# Design review: a nanobody against a Bacillota GCN5-related N-acetyltransferase

This site on a GCN5-related N-acetyltransferase from Bacillota poses a mixed chemical problem. A strand edge offers backbone hydrogen bonds among nonpolar side chains, while a nearby helix carries both positive and negative charges. A binder must compensate for the water it displaces from each.

Target sequence: MGTKNLSKIEIALEHSLFIVSLWDHDKLIGFGRIIGDEGITYVVSDIMVDPDYQRNGLGKVIMREIDSYLNKNTDEYAYVLLIANKPADRLYSQFGFDYVTPNSCGMKRKQNKV

Starting nanobody: EVQLLESGGGEVQPGGSLRLSCAASGFTFGKLDESWYRQAPGKQREWVSTIDEDERIKYAESVKGRFTISRDNAKNTLYLQMSSLRAEDTAVYYCAKAIKLKSLNIGYIFLYWGQGTLVTVKP

Structure prediction before any mutation:
């Protein structure tokens, strides 16, 4: 997730449409979520796997659940997007995500430092 | 608590066959995906095959056509029939169960691993 304020994390989880958590007994080892308006726009966000468990196919496990939710809860007109940190784009491509270039590009707002 | 115990590993010649079993005990809630993974010495654990709650089966490309996953729900046992074994199949094989629970719009996937069973394909 990068650096986040703990109280903001609680708000983010509360406002998520769908959350997947992957557990090895008591240890959280994977996570992913979907945010959006349940109608038009959906963002797949915060896909992560504990470093000690990476390269074991667990990212696919998370994305299979994400894909299942999207298949059940969106229609053909839904705008479903994400920002991929390389090399995770290869994972997301397996689940129907394509690059928007050259017709479009992603843009990130520069946030003020505190 | 879910407990998984793999068995059936051993030494085999190239081209040989083995059948792995994974007996599960303990009570589980939710839908269940069952998988085999393997880990060769010095490498990360890699996915081998999955049978999902809808009985859909998938295989890693490296084992497709040689390995067959199956399960017996009455015995709570998962199987992996391995044939045409090669040196690169040498690994510790783990079964894994992914128990899926949902509460509101929150999905929980609990991943349980067995302790593994060693398969050695002689050079």
């Amino acid at each position: 997730m990068g650096t986040k304020n703990l109280s903001k994390i609680e708000i983010a989880l509360e406002h998520s449409l769908f959350i997947v958590s992957l557990w090895d007994h008591d240890k959280l080892i994977g996570f992913g979520r979907i945010i959006g308006d349940e109608g038009i726009t959906y963002v797949v966000s915060d896909i992560m796997v504990d470093p000690d468990y990476q390269r074991n196919g667990l990212g696919k496990v998370i994305m299979r659940e994400i894909d299942s939710y999207l298949n059940k809860n969106t229609d053909e007109y839904a705008y479903v997007l994400l920002i991929a940190n390389k090399p995770a784009d290869r994972l997301y491509s397996q689940f129907g995500f394509d690059y928007v270039t050259p017709n479009s590009c992603g843009m990130k707002r520069k946030q003020n430092k505190v | 608590e879910v407990q998984l115990l793999e068995s059936g590993g051993g030494e085999v010649q190239p081209g040989g066959s083995l059948r792995l079993s994974c007996a599960a005990s303990g009570f589980t809630f939710g839908k269940l995906d069952e998988s085999w993974y393997r880990q060769a010495p010095g490498k990360q654990r890699e996915w081998v095959s999955t049978i999902d709650e809808d009985e859909r089966i998938k295989y890693a490309e490296s084992v497709k056509g040689r390995f067959t996953i199956s399960r017996d729900n009455a015995k709570n046992t998962l199987y992996l029939q391995m044939s045409s074994l090669r040196a690169e199949d040498t690994a510790v094989y783990y079964c894994a169960k992914a128990i899926k629970l949902k509460s509101l719009n929150i999905g929980y996937i609990f991943l349980y691993w067995g302790q593994g069973t060693l398969v050695t394909v002689k050079p």

All structures and binding outcomes here are computed, with no experiment behind them. Numbering is sequential along each chain and follows no antibody scheme.

At the start, the binder's CDR3 loop pairs its backbone with target Ile19, Ser21 and Trp23, and binder Lys100 forms a salt bridge with target Glu65. Each variant is built on and compared with the baseline, the best design so far.

## 1. G107T

G107T, in CDR3, is predicted to strengthen binding and becomes the baseline. Threonine keeps glycine's backbone hydrogen bonds to target Ile19 and Ser21 and adds packing against Phe18. Its branched side chain suits an extended strand, so both shape and contact may help.

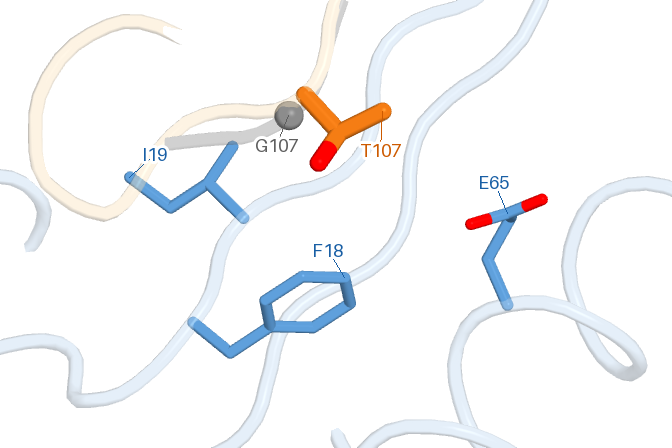
G107T with the old side chain in gray, the new in orange, and target Phe18, Ile19 and Glu65 in blue. Only one of the repeated predictions is pictured each time, with dashes for its possible hydrogen bonds; only those that persist from model to model count as bonds in the text.

## 2. F110M and L111N

With F110M and L111N in CDR3, the modelled interaction gets much weaker. In the baseline, binder Phe110 rests on target Trp23, while binder Leu111 bonds to that residue's backbone and touches target Leu58. The variant cannot be placed reliably, so lost nonpolar packing is only a possible cause.

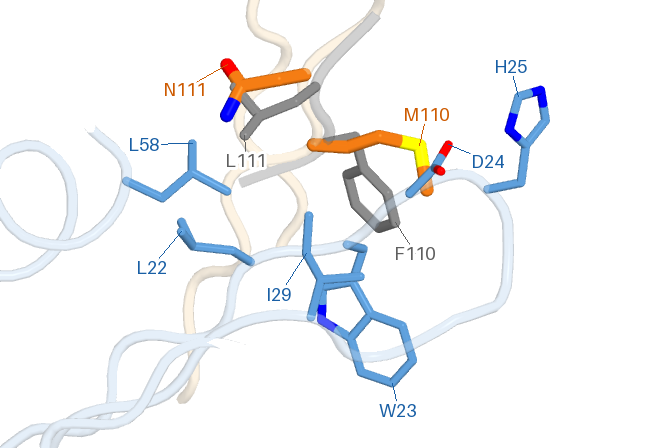
F110M and L111N overlaid on the baseline pose, near target Trp23, Ile29 and Leu58.

## 3. I106L, Y108R and L111W

The CDR3 substitutions I106L, Y108R and L111W are expected to give a far weaker binder. The original residues contact target Ile19, Trp23 and Leu58, respectively. Tryptophan may be too bulky for leucine's place, but no dependable pose emerges to show this.

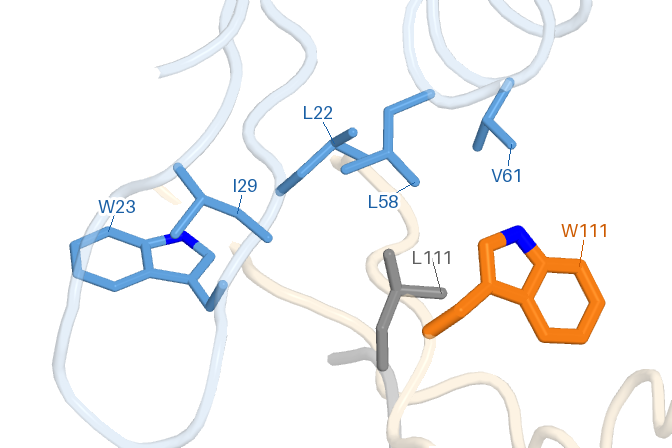
L111W overlaid on the baseline pose, among target Leu22, Trp23, Ile29, Leu58 and Val61.

## 4. K100D, T107P and L111Q

Together, K100D, T107P and L111Q are predicted to weaken binding sharply. The binder's placement is uncertain, and each CDR3 change has a plausible cost. Aspartate would face like-charged target Glu65, proline lacks the backbone NH used in strand pairing, and glutamine brings a polar group toward target Leu58.

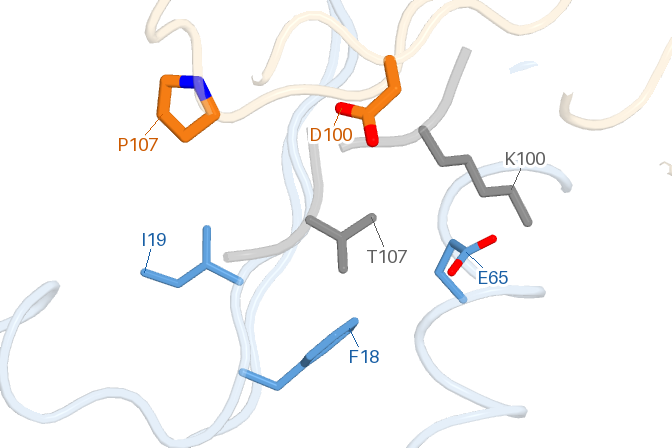
T107P and K100D overlaid on the baseline pose, with target Phe18, Ile19 and Glu65.

## 5. A98L, T107V and Y108T

A98L, T107V and Y108T make the modelled interaction stronger, and all are carried forward. Binder Leu98 reaches target Val61, where alanine has no stable contact. Binder Val107 keeps the strand bonds and extends its packing from target Phe18 to Val20 and Glu65. Binder Thr108 largely gives up tyrosine's contact with target Trp23. The added packing may outweigh that loss, though the contributions cannot be separated.

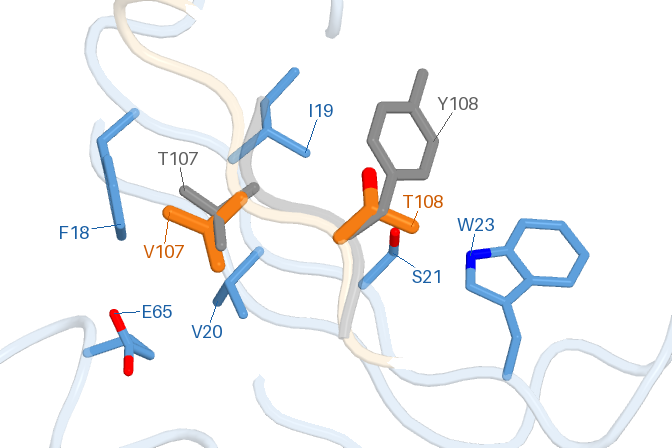
T107V and Y108T with target Phe18, Val20, Ser21, Trp23 and Glu65.

## 6. D33L, K100R and N105Y

Predicted binding is essentially unchanged by D33L, K100R and N105Y, so the baseline stays. In CDR1, Leu33 trades a salt bridge with target Arg64 for packing on Gly57 and Val61. Binder Arg100 keeps the bridge to target Glu65, while binder Tyr105 loses hydrogen bonds to the backbone of target Ser16 and Leu17. Gains and losses may cancel.

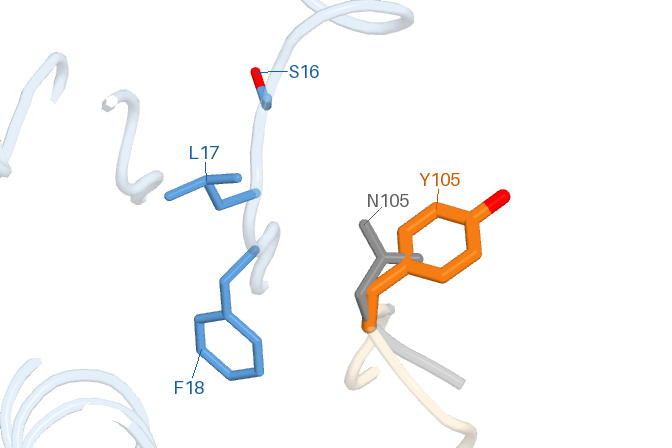
N105Y beside target Ser16, Leu17 and Phe18.

## 7. F110S

F110S leaves the modelled interaction about as strong as before and is not kept. Serine only grazes target Trp23, against which phenylalanine lies. That aromatic contact therefore appears dispensable, which shifts suspicion in variant 2 toward L111N.

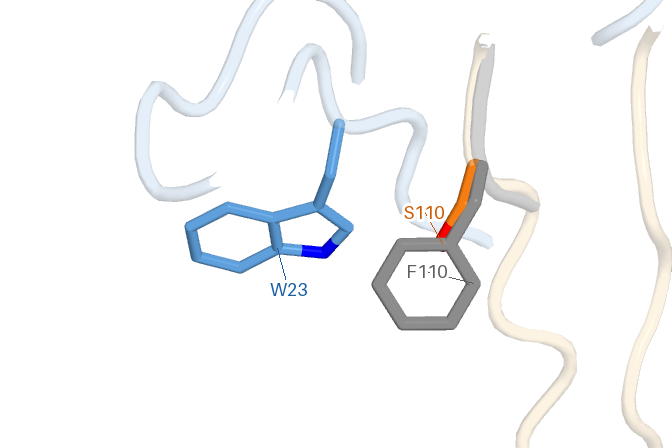
F110S beside target Trp23.

## 8. L98K, I109E and L111G

The variant with L98K, I109E and L111G is expected to bind far more weakly. The replaced CDR3 residues cover target Val61, Leu22 and Tyr53, respectively. Placing charges on this nonpolar surface while deleting a leucine side chain is probably costly, although the model settles on no trustworthy pose.

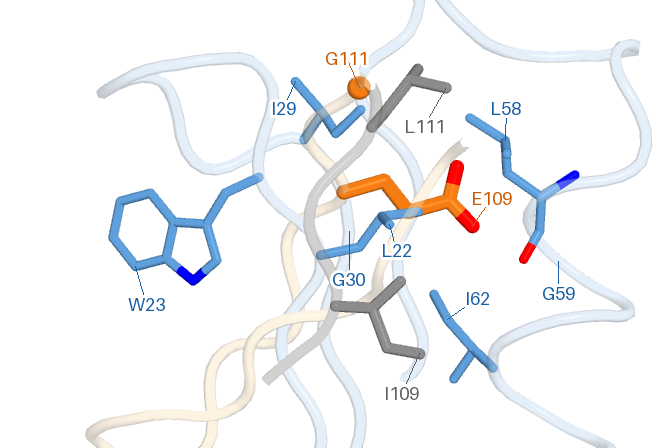
I109E and L111G overlaid on the baseline pose, near target Leu22, Trp23, Ile29 and Leu58.

## 9. K100Y and N105Y

K100Y and N105Y make little difference to predicted binding, and neither is adopted. Binder Tyr100 loses the salt bridge to target Glu65 but hydrogen-bonds to Arg64. Binder Lys102 takes over the bridge, perhaps compensating. Binder Tyr105 again keeps only its backbone pairing with target Ile19.

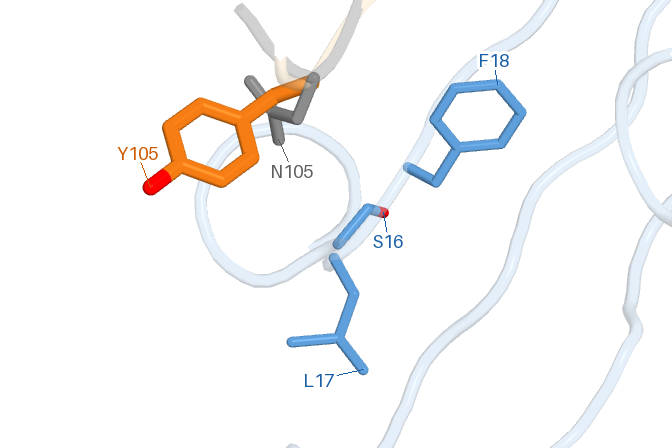
N105Y with target Ser16, Leu17 and Phe18.

## 10. D33L, K58L and N105R

Combining D33L, K58L and N105R is predicted to strengthen binding, giving a new baseline. Binder Leu33 again covers target Gly57 and Val61, while Leu58 in CDR2 merely brushes target Asn56 and Gly57. Binder Arg105 hydrogen-bonds to the backbone of target Leu13 and Ser16 and retains packing on Leu17. Elsewhere, binder Tyr37 and Thr50 bond to target Asn56, and binder Asp52 pairs with target Lys60.

D33L also occurs in neutral variant 6, so arginine's long reach to backbone oxygens is a plausible contributor, though it is not tested alone.

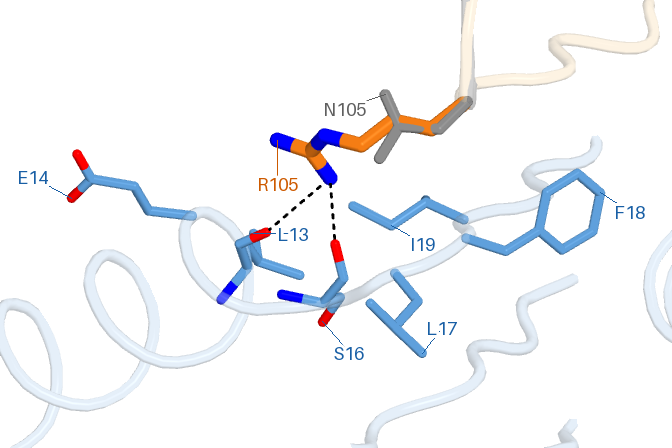
N105R with target Leu13, Ser16, Leu17 and Ile19.

## 11. D52Y

The modelled interaction gets weaker with D52Y in CDR2. Tyrosine lies against target Arg64 but forfeits the salt bridge to Lys60. Binder Leu33 also loses its packing and binder Thr50 its hydrogen bond, suggesting that the larger ring disturbs its neighbours.

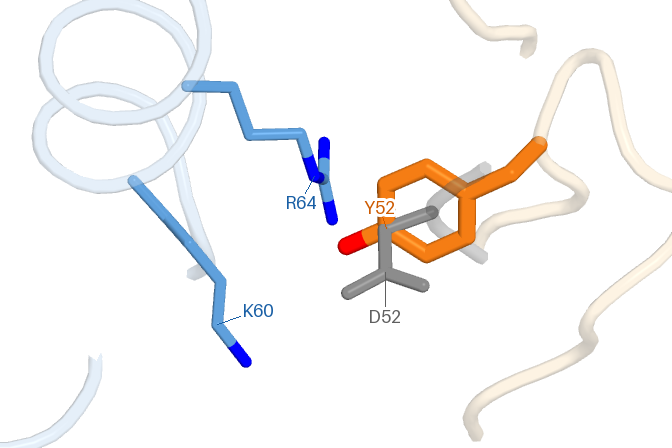
D52Y beside target Lys60 and Arg64.

## 12. V107L, F110A and L111I

V107L, F110A and L111I are predicted to weaken binding greatly. Binder Leu107 keeps valine's contacts, Ala110 nearly loses touch with target Trp23, and binder Ile111 meets target Asp24 instead of Tyr53. Binder Leu33 and Tyr37 lose contacts too. Since position 110 tolerates serine, altered side-chain shape at 107 or 111 is the likelier cause.

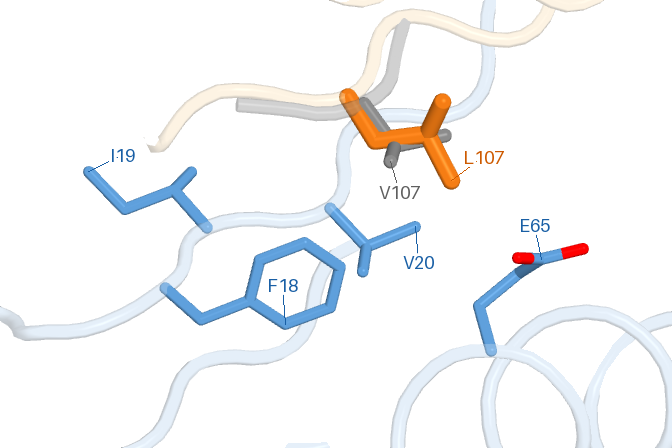
V107L with target Phe18, Ile19, Val20 and Glu65.

## 13. K100R, I109A and F110N

With K100R, I109A and F110N, expected binding holds level and the baseline stands. The bridge to target Glu65 persists, while contact with Trp23 from binder position 110 fades. Binder Ala109 keeps its backbone bonds but releases target Leu22, which binder Leu98 now touches. This repacking may offset the smaller side chain.

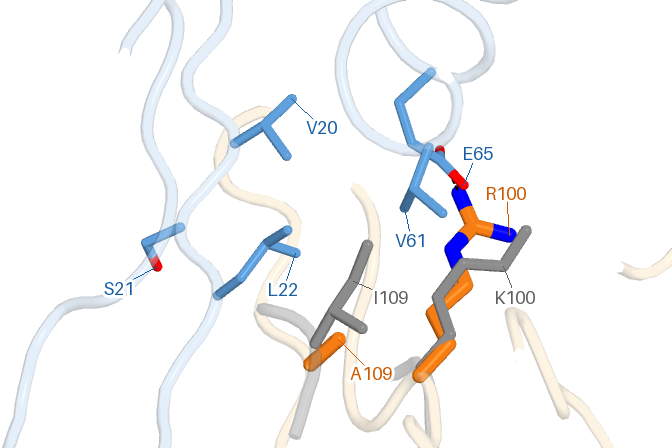
I109A and K100R with target Val20, Leu22, Val61 and Glu65.

## 14. E53D and R105L

E53D and R105L yield a much weaker modelled interaction. In CDR2, Asp53 retains the salt bridge to target Arg64 but loses glutamate's packing there. Binder Leu105 cannot make arginine's side-chain hydrogen bonds to target Leu13 and Ser16, and it leaves Leu17. Tyrosine at 105 sheds similar contacts in two neutral variants, so the shorter acid may share the cost.

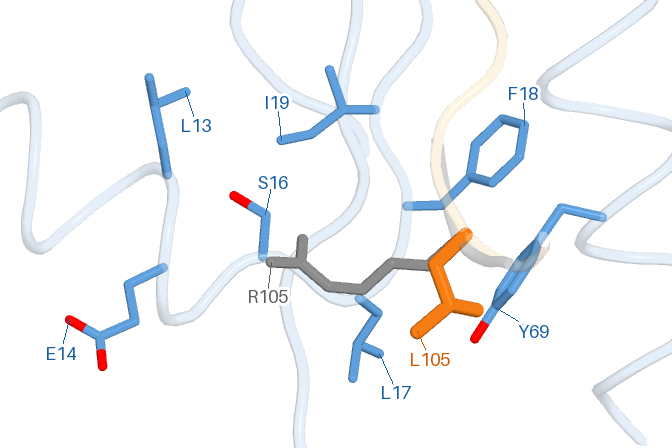
R105L with target Leu13, Ser16, Leu17 and Ile19.

## 15. D54R

D54R, in CDR2, is expected to make a weaker binder. Aspartate bridges target Lys60 and Arg64, whereas arginine puts a positive charge beside Arg64. Binder Asp52 switches from target Lys60 to Arg64. This lone charge reversal suggests that the patch prefers an acidic partner.

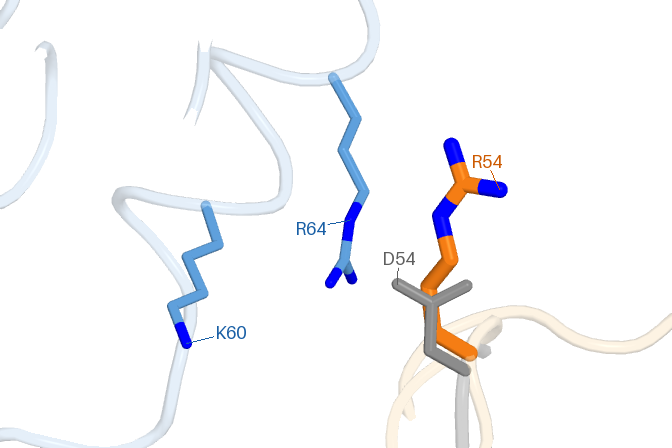
D54R beside target Lys60 and Arg64.

## 16. R56D and K100R

R56D and K100R strengthen the modelled interaction, and both enter the baseline. In CDR2, Asp56 turns a like-charge encounter with target Lys60 into a salt bridge. Binder Arg100 keeps its bridge to target Glu65 and adds packing there. Because K100R also appears in two neutral variants, the charge reversal is the more likely source of the gain.

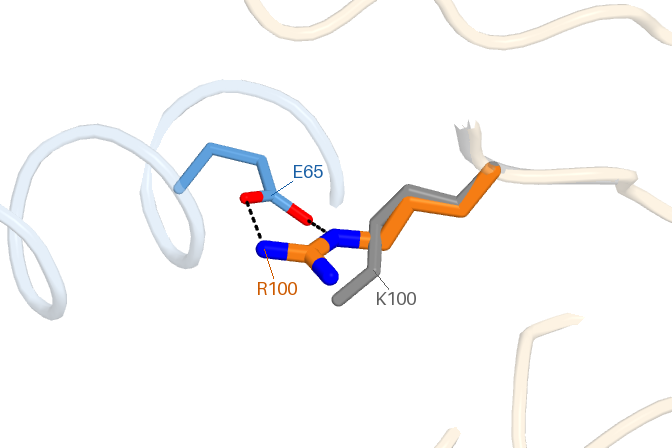
K100R beside target Glu65.

## 17. L104G and I109A

The CDR3 pair L104G and I109A is predicted to strengthen binding and is retained. Binder Gly104 skims target Phe18, replacing a leucine with no lasting contact. Binder Ala109 keeps its strand bonds but gives up target Leu22 and Glu65. Meanwhile binder Leu32, Leu98 and Ile106 gain packing on target Val61, Leu22 and Ile19, respectively.

The same repacking occurs in neutral variant 13, so contacts alone do not explain the gain. Glycine may ease the loop's turn.

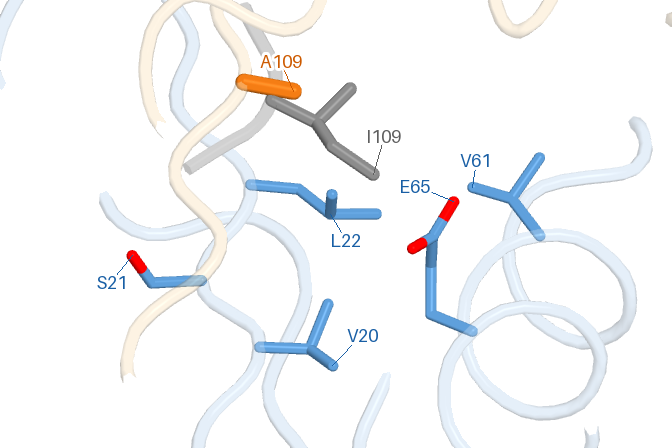
I109A with target Val20, Ser21, Leu22, Val61 and Glu65.

## 18. L32Y, D56Q and G104L

After L32Y, D56Q and G104L, the modelled interaction is far weaker. In CDR1, Tyr32 keeps contact with target Val61 and adds a hydrogen bond to Glu65. Binder Gln56 reduces the salt bridge with target Lys60 to a hydrogen bond, and binder Leu104, like glycine, hardly meets target Phe18. Lost charge pairing or loop flexibility may matter, but the contacts do not explain so large a drop.

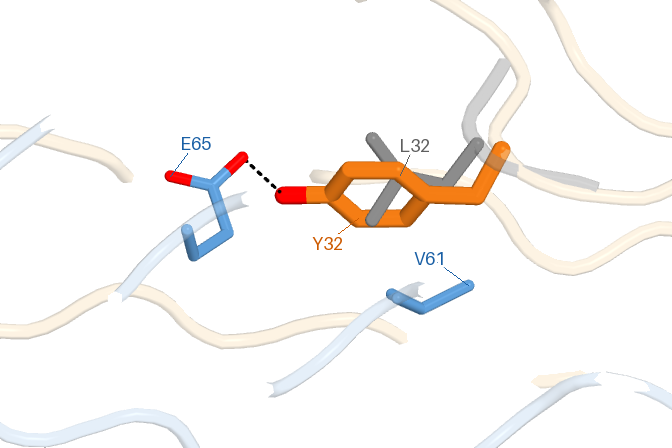
L32Y beside target Val61 and Glu65.

## The design and what this target wants

Variant 17 is the best overall and is expected to bind far more strongly than the start. It carries D33L, R56D, K58L, A98L, K100R, L104G, N105R, G107V, Y108T and I109A.

Final sequence: EVQLLESGGGEVQPGGSLRLSCAASGFTFGKLLESWYRQAPGKQREWVSTIDEDEDILYAESVKGRFTISRDNAKNTLYLQMSSLRAEDTAVYYCAKLIRLKSGRIVTAFLYWGQGTLVTVKP

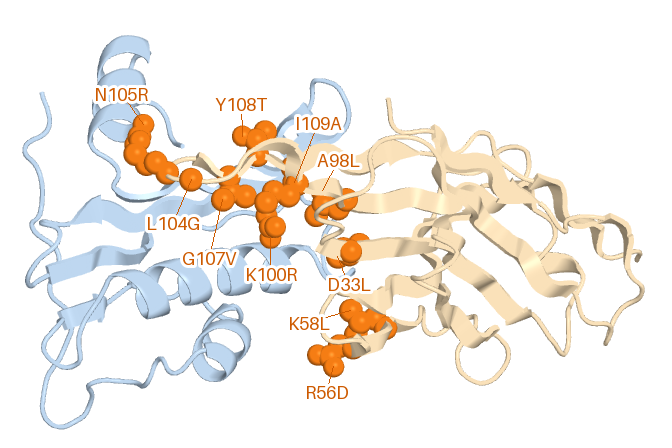
The whole final complex, with the target pale blue, the binder pale orange and side chains that differ from the start as orange spheres.

The predictions favor a CDR3 that pairs with the target strand through the backbone of binder positions 105, 107, 109 and 111. They favor compact, branched valine at 107, leucine at 111, and arginine at 105 to reach the target backbone. Every variant replacing binder Leu111 fares much worse, although none changes it alone. Binder position 110 is permissive, and alanine at 109 works well alongside glycine at 104.

Along the helix, the models favor binder leucines at 32, 33 and 98 around target Val61. They also favor acidic binder residues at 52, 53, 54 and 56 facing target Lys60 and Arg64, and a basic residue within reach of target Glu65.

The predictions argue most directly against a bulky neutral residue at binder position 52 or a positive charge at 54. Combined substitutions also caution against proline in the paired strand and against charged or polar replacements for the binder residues that cover the target's nonpolar patch.